# Reading mutations in a minibinder against a Bradyrhizobium ASCH domain protein

The target is an ASCH domain-containing protein from Bradyrhizobium. The binding site spans several strands, with neighboring helices and loops, and the binder is a helical miniprotein of 77 residues.

Target sequence: MVAYSYKGRFVAPIRVGLGLPIQDEHRELGGYQPGQIIRPKTQTIRAIGKRRHARPGETIQHYHAQRSPKCFKVGEAKCMGASAIRVFVHSERVEIRPDGSSSDLVYKGVALDAFARMDGFGDWADMRAFWLEEHGHELKHLGPFIGVLIQWGPL

Starting binder: SEEEIERVLREIFGVDLSDMGVSYEELKELKIKGMREFVEKAAKRSKKLKISPSIVLNALMVAFGLVQEEILKEELE

Predicted structure:
Amino acid sequence: MVAYSYKGRFVAPIRVGLGLPIQDEHRELGGYQPGQIIRPKTQTIRAIGKRRHARPGETIQHYHAQRSPKCFKVGEAKCMGASAIRVFVHSERVEIRPDGSSSDLVYKGVALDAFARMDGFGDWADMRAFWLEEHGHELKHLGPFIGVLIQWGPL
Amino acid sequence: SEEEIERVLREIFGVDLSDMGVSYEELKELKIKGMREFVEKAAKRSKKLKISPSIVLNALMVAFGLVQEEILKEELE
């Protein structure tokens, strides 16, 4: 099994994506207002590093603040897919190589909104703003973000 | 709309719902808790047309998300 840690804004979306109830603490952690629509997060994009990533069929454990005293488990999911991914934040495209595929899937235009919503954002503009804030200098110097797309469903 | 969803599927994935043995109505009734079984079933049905399970996964997750967005927009109106 593989564990991932998430910023507070993704806690409630992950709970929705797992079909689990959202408590007030989850909404407050992400700054959500009462009645605000929270879209299900069913995927995450991670850098390629020393730790291996989840494979289809493996259990994924979702945590918040994994390296802090405030750490808590958000939920569990079964991995449904893993794909190589390149995210071009500046030129606004996403390229995915599904496992076992010889060709890429390319998200552009309005399809980027659908992609961003699966990742727990309101739309592509929201995702792009978040990514520029979190990765802006790296993306400027490294070109596209290169990583793994991990997709899951309820356990 | 069904037409918009089919256009996105063809442009990105090179498939449509019927290629995967899936209907727009089935997607509207689908709940997040049933998604994994739904995708697995569609992937088995799609083998006849040599559509990879990875394509089915990505196409159906996008289609589901688009349908859910339509439902949410209708509830807000």
């Amino acid at each position: 099994m593989v564990a991932y840690s998430y910023k507070g804004r993704f806690v409630a979306p992950i709970r929705v994506g797992l079909g689990l109830p959202i408590q007030d603490e989850h909404r407050e952690l992400g700054g959500y207002q009462p009645g605000q629509i929270i879209r299900p997060k069913t995927q995450t994009i991670r850098a390629i590093g020393k730790r291996r990533h989840a494979r289809p069929g493996e259990t994924i454990q979702h945590y918040h603040a994994q390296r802090s005293p405030k750490c808590f488990k958000v939920g569990e999911a079964k991995c449904m897919g893993a794909s190589a991914i390149r995210v071009f934040v500046h030129s606004e495209r996403v390229e995915i190589r599904p496992d076992g595929s010889s060709s890429d899937l390319v998200y552009k235009g309005v399809a980027l909104d659908a992609f961003a919503r699966m990742d727990g954002f309101g739309d592509w503009a929201d995702m792009r703003a978040f990514w520029l804030e979190e990765h802006g200098h790296e993306l400027k110097h490294l070109g596209p973000f290169i990583g793994v797309l991990i997709q899951w469903g309820p356990l | 709309s069904e037409e918009e969803i089919e256009r996105v599927l063809r442009e990105i994935f090179g498939v449509d719902l019927s290629d995967m043995g899936v209907s727009y109505e089935e997607l509207k009734e689908l709940k997040i808790k049933g998604m994994r079984e739904f995708v697995e079933k569609a992937a088995k049905r799609s083998k006849k047309l040599k559509i990879s399970p990875s394509i089915v996964l990505n196409a159906l997750m996008v289609a589901f998300g688009l349908v859910q967005e339509e439902i949410l927009k209708e509830e807000l109106e």

The target's strands present M80, L105, Y107 and Q151, its helices G17, A114, R117 and M118, and its loops I37, R39 and P154. The binder meets them with helices 1, 3 and 4.

All structures and outcomes here come from computational predictions of the interface, not from measurements. Each round makes one mutation in the parent, meaning the best binder so far, and compares the two.

## Round 1: E69D

Q: Binder E69, on helix 4, lies against target R39 and R117 and forms salt bridges with both. Is E69D expected to raise or lower affinity?

A: It is expected to lower it sharply. D69 keeps the salt bridges but no longer packs against R39, and binder K33 leaves target G19. Charge alone seems insufficient: glutamate's extra methylene may let it reach both arginines comfortably.

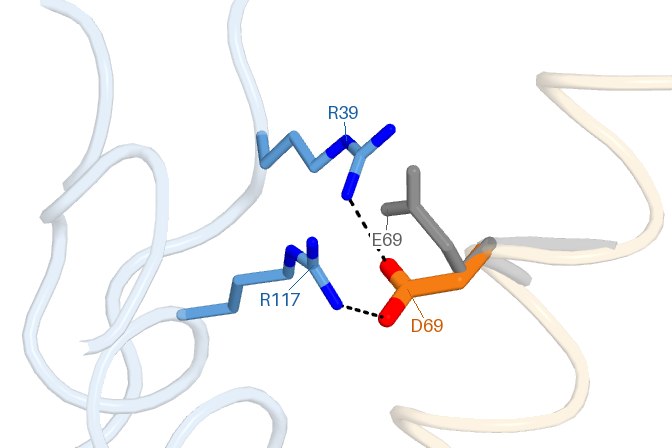
E69D beside target R39 and R117, with the old side chain gray, the new one orange and target residues blue. The close-ups each come from a single predicted structure, whose polar contacts are dashed; the discussion ignores those that don't recur across predictions.

## Round 2: F13Q

Q: Binder F13, on helix 1, rests on target L105 and Y107. The claim is that F13Q makes a better binder than the parent. Agree or disagree?

A: Disagree; it is predicted to bind far worse. The variant cannot be placed reliably on the target, so its contacts are unknown. A flexible, polar amide is probably a poor substitute for a ring on this hydrophobic patch.

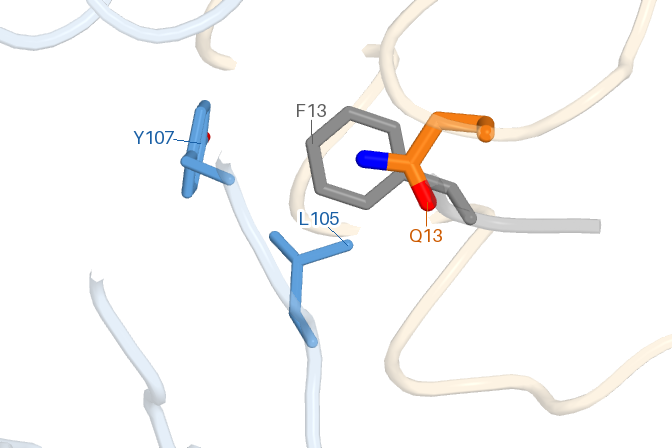
F13Q with target L105 and Y107.

## Round 3: N58Y

Q: Binder N58, on helix 4, touches target L105 and hydrogen-bonds to Q151. Would N58Y be a step backward?

A: Yes, predicted binding worsens greatly, and no trustworthy arrangement of the complex emerges. Tyrosine may be too bulky to sit where the small amide makes its hydrogen bond.

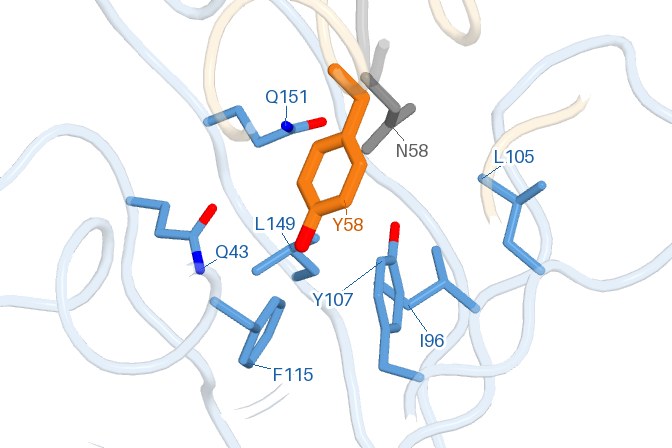
N58Y among target Q43, I96, L105, Y107, F115, L149 and Q151.

## Round 4: L72D

Q: Binder L72, on helix 4, leans on target I37. Would binding be better or worse after L72D?

A: Much worse, by prediction. D72 still touches I37 and gains a salt bridge to target R39, but binder E69 loses its own bridge to that arginine. The mutation seems merely to relocate an ion pair while putting a charge against a hydrophobic side chain.

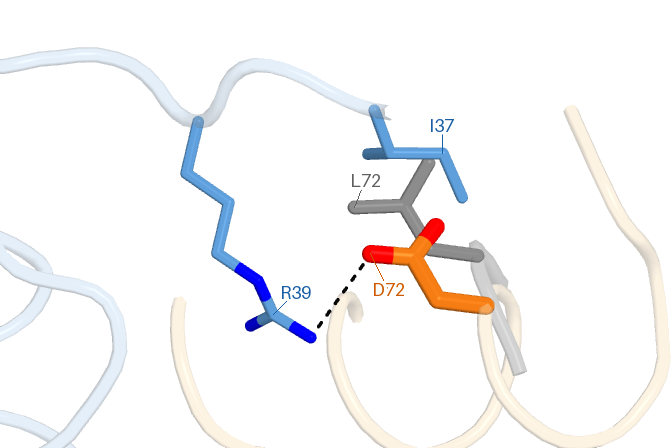
L72D with target I37 and R39.

## Round 5: G34N

Q: Binder G34, in helix 3, has no consistent contact with the target. Does G34N improve binding?

A: No, modelled binding becomes far weaker. N34 makes no lasting contact either. Nearby, binder R36 gains a hydrogen bond to the backbone of target K78, and binder K33 leaves target G19. Helix 3 may sit differently, but the contacts do not explain so large a loss.

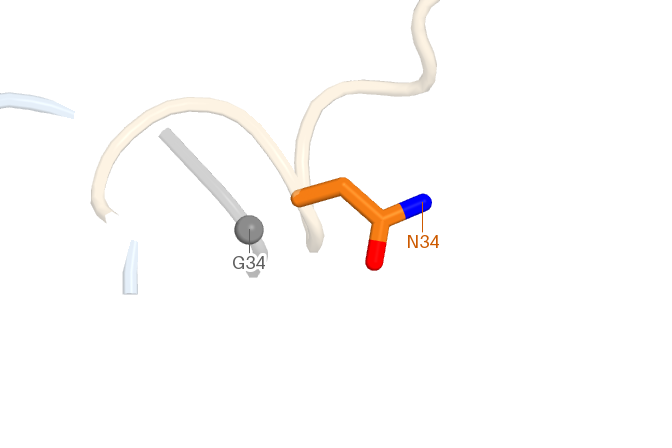
G34N, with no target residue close enough to draw.

## Round 6: G34E

Q: The parent still has G34, which forms no stable contact with the target. Does G34E improve the fit at the interface?

A: Yes, predicted binding improves, and this variant becomes the parent. E34 also stays clear of the target, so the benefit is presumably indirect. Glutamate favors helices more than glycine or asparagine does and may steady helix 3, though that would not explain why asparagine fares worse than glycine.

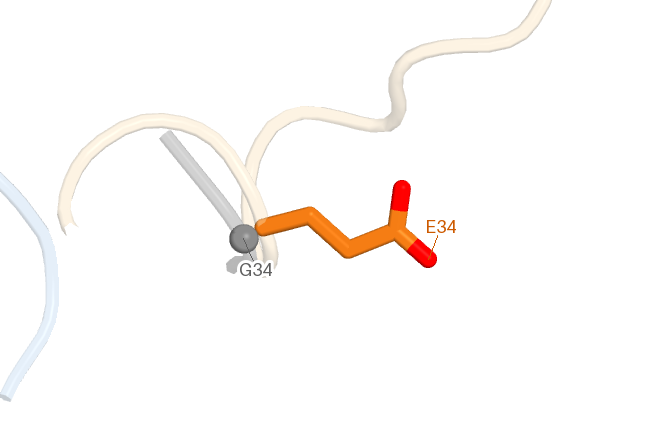
G34E, with no target residue near enough to show.

## Round 7: I32T

Q: Binder I32, on helix 3, sits against target G17. Is I32T expected to enhance or reduce affinity?

A: A large reduction is expected. T32 touches target P154 instead, binder K33 leaves target G19, and binder R36 trades its hydrogen bond to the P154 backbone for bonds to those of K78 and W152. The larger, nonpolar isoleucine probably holds this end of the helix in place.

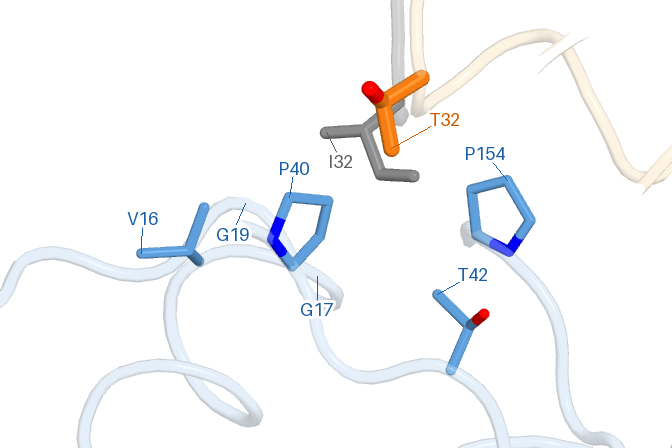
I32T among target V16, G17, G19, P40, T42 and P154.

## Round 8: M35E

Q: Binder M35, on helix 3, only grazes target T42, M80, W152 and G153. Suppose someone claims that M35E binds better than the parent. Do you agree?

A: No, the prediction is far poorer binding. E35 finds no regular partner on the target. Even a loosely packed methionine may fill a largely nonpolar space where a carboxylate would shed water without compensation.

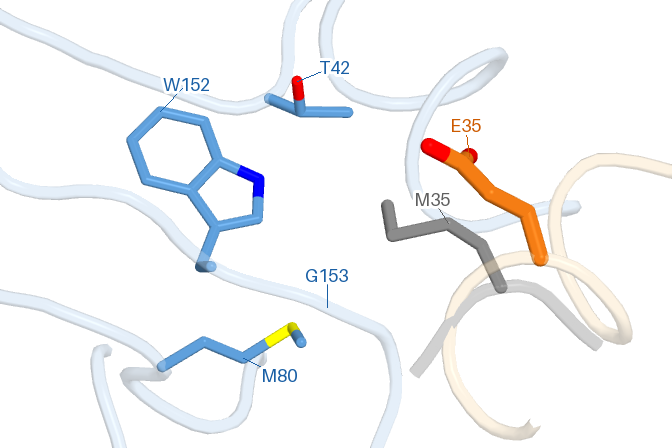
M35E near target T42, M80, W152 and G153.

## Round 9: F13L

Q: The ring of binder F13 contacts target L105 and Y107. Would F13L set the binder back?

A: Yes, computed binding falls steeply. L13 keeps L105 but loses Y107, and a gained contact between binder I12 and target A111 does not make up for it. Together with F13Q, this suggests that the site needs the ring's size and shape as well as its hydrophobicity.

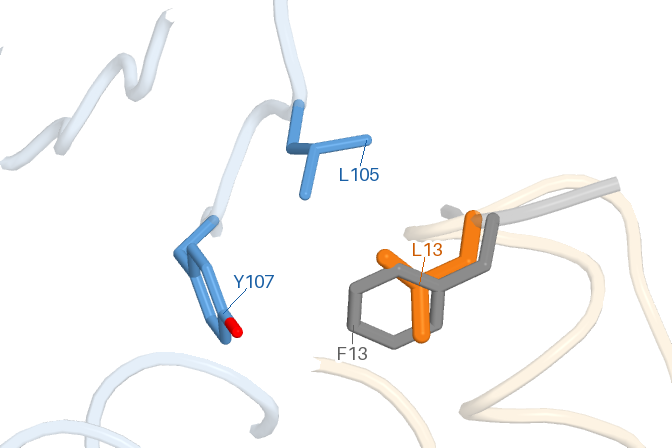
F13L with target L105 and Y107.

## Round 10: V39T

Q: Binder V39, on helix 3, presses against target M80. Is binding stronger or weaker after V39T?

A: It is predicted to be much weaker. T39 still touches M80, while binder R36 loses its hydrogen bond to the backbone of target P154. Threonine has nearly valine's shape, so the likely cost is a hydroxyl in place of a methyl beside the nonpolar methionine.

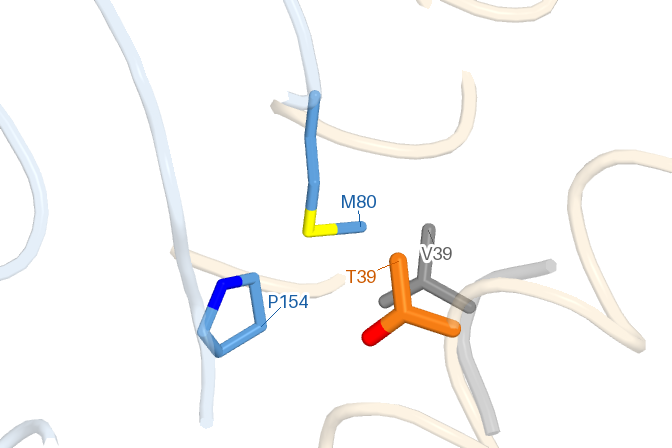
V39T with target M80 and P154.

## Round 11: L72F

Q: Binder L72 has target I37 as its packing partner. Does L72F help binding?

A: No, it makes predicted binding far worse. F72 reaches both I37 and target R39, but binder E69 stops packing against R39. As with L72D, a new contact to this arginine appears to come at E69's expense, here perhaps because the ring crowds it.

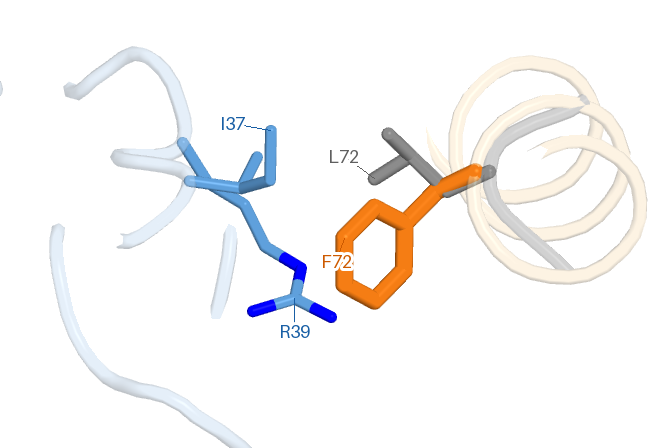
L72F with target I37 and R39.

## Round 12: E69D

Q: Binder E69 still packs and pairs with target R39 and R117, and the parent now carries G34E. Does E69D improve complementarity in this setting?

A: No, modelled binding again drops heavily. D69 retains both salt bridges but loses the packing on R39, and binder K33 again leaves target G19. The repeat supports the idea that side-chain length matters here.

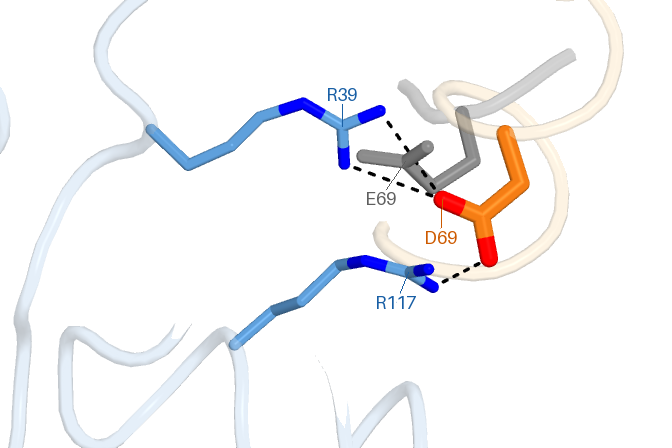
E69D with target R39 and R117.

## Round 13: L76W

Q: Binder L76, near the end of helix 4, just brushes target I37. Is L76W expected to strengthen or weaken affinity?

A: It is expected to weaken it greatly. W76 has no persistent contact with the target, so the added bulk buys no packing. Losing such a faint contact does not readily account for the size of the drop.

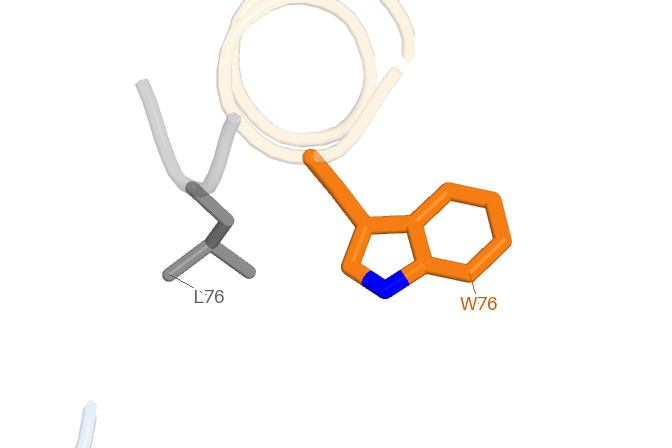
L76W, with the old binder laid onto the new pose and no target residue close enough to draw.

## Round 14: M61N

Q: Binder M61, on helix 4, nestles against target T42, M118 and Q151. The claim is that M61N outdoes the parent. Agree or disagree?

A: Disagree; predicted binding is much worse. N61 keeps only M118, and binder K33 leaves target G19. A short, polar side chain probably cannot fill the space that the long, flexible methionine spans.

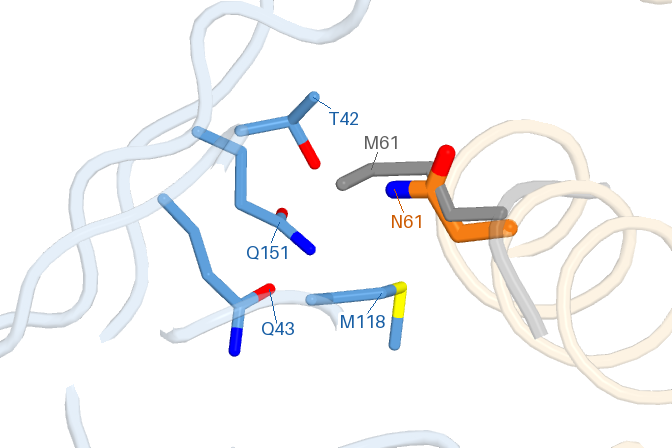
M61N among target T42, Q43, M118 and Q151.

## Round 15: E69W

Q: Binder E69 makes salt bridges and packing contacts with target R39 and R117. Would E69W be a step backward?

A: Yes, a large one in predicted binding, and the variant's position on the target is uncertain. Tryptophan can stack on arginine, but it cannot form salt bridges and may not fit here. With E69D, this points to a need for both charge and suitable length.

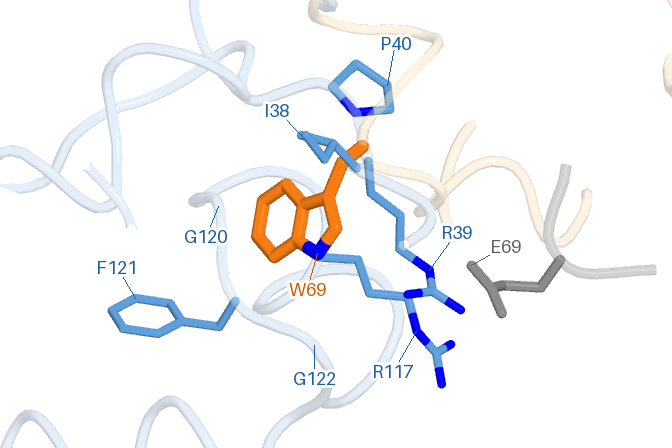
E69W laid onto the parent's pose, among target I38, R39, P40, R117, G120, F121 and G122.

## Round 16: V62A

Q: Binder V62, on helix 4, packs against target Y107. Would the binder do better or worse after V62A?

A: Far worse, according to the prediction. A62 only skims Y107 and target M118. Alanine suits helices, but removing valine's methyl groups likely leaves a gap beside the tyrosine ring.

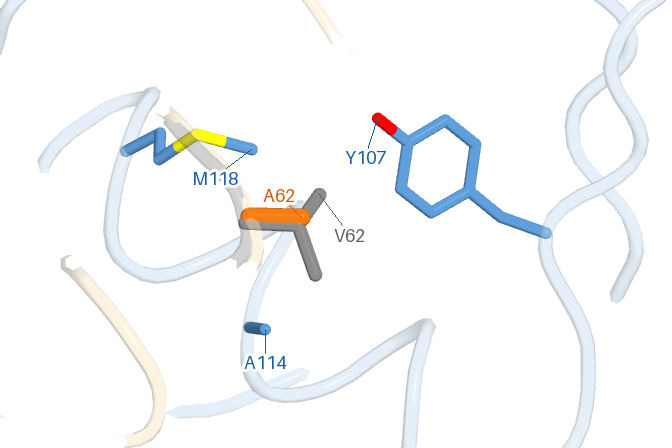
V62A with target Y107, A114 and M118.

## Round 17: N58F

Q: In the current parent, binder N58 touches target L105 and hydrogen-bonds to Y107 and Q151. Does N58F improve binding?

A: No, computed binding is much poorer. F58 packs widely, against target I96, P98, L105, L149 and Q151, but cannot make those hydrogen bonds. Binder I32 also leaves target G17, and binder R36 loses its bond to the target P154 backbone. As with tyrosine, a ring here may displace the binder and cost more than it adds.

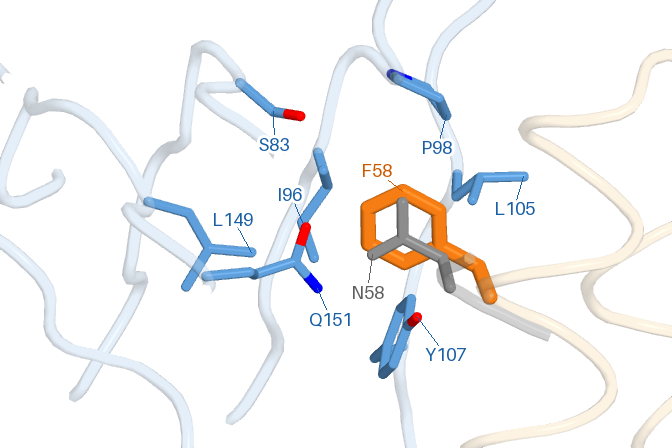
N58F among target S83, I96, P98, L105, Y107, L149 and Q151.

## Round 18: L57I

Q: Binder L57, on helix 4, lies against target M80 and Q151. Does L57I make the interface more complementary?

A: No, predicted binding declines sharply. I57 loses Q151 and hardly reaches M80. Isoleucine has the same atoms as leucine but branches closer to the backbone, which probably puts its bulk in the wrong place.

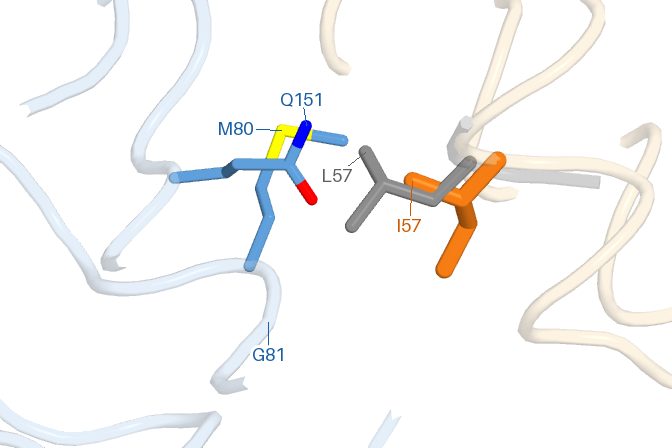
L57I with target M80, G81 and Q151.

## Round 19: L72I

Q: Binder L72 rests against target I37. Is L72I expected to raise or lower affinity?

A: It is expected to raise it, and the mutation is kept. I72 packs against both I37 and target R39. Aspartate and phenylalanine also reach R39, but isoleucine does so without costing binder E69 any contact, which may be the difference.

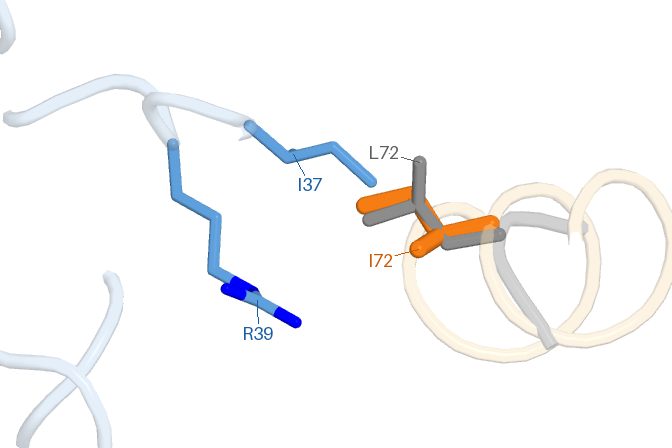
L72I with target I37 and R39.

## The resulting binder: G34E and L72I

The best design carries G34E and L72I. It is predicted to bind far better than the starting binder, and its interface is modelled with confidence.

Final binder: SEEEIERVLREIFGVDLSDMGVSYEELKELKIKEMREFVEKAAKRSKKLKISPSIVLNALMVAFGLVQEEIIKEELE

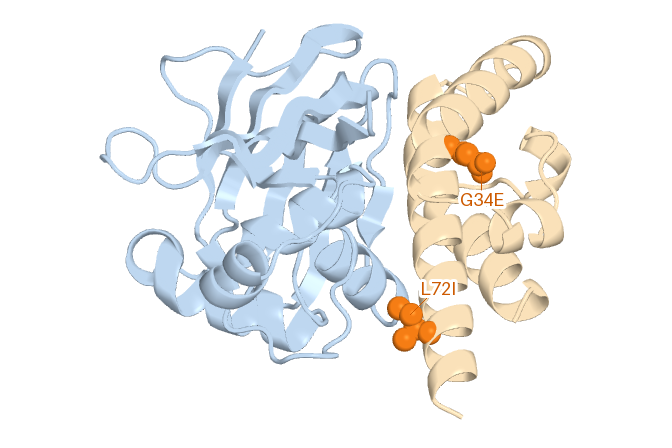
The whole final complex, with the target pale blue, the binder pale orange and the side chains at G34E and L72I as orange spheres.

## What this target wants

The predictions favor closely fitted nonpolar side chains. Binder F13 and V62 cover target Y107, with F13 also reaching L105. Binder M35, V39 and L57 gather around target M80, while binder I32 meets target G17 and binder M61 meets target T42. Smaller, more polar or differently branched replacements fare badly wherever they are tried among these positions.

They also favor specific polar partners: the small amide of binder N58 for target Q151, and the full-length carboxylate of binder E69 for target R39 and R117. Nearby, a compact hydrophobe, isoleucine at binder position 72, suits target I37 while leaving that pairing intact. Away from direct contact, glutamate is preferred at binder position 34, though asparagine is not.

The modelled results argue against aromatic rings in place of binder N58, E69, L72 or L76, and against acids at binder positions 35 and 72. An added contact is a poor guide when it disrupts one that already fits.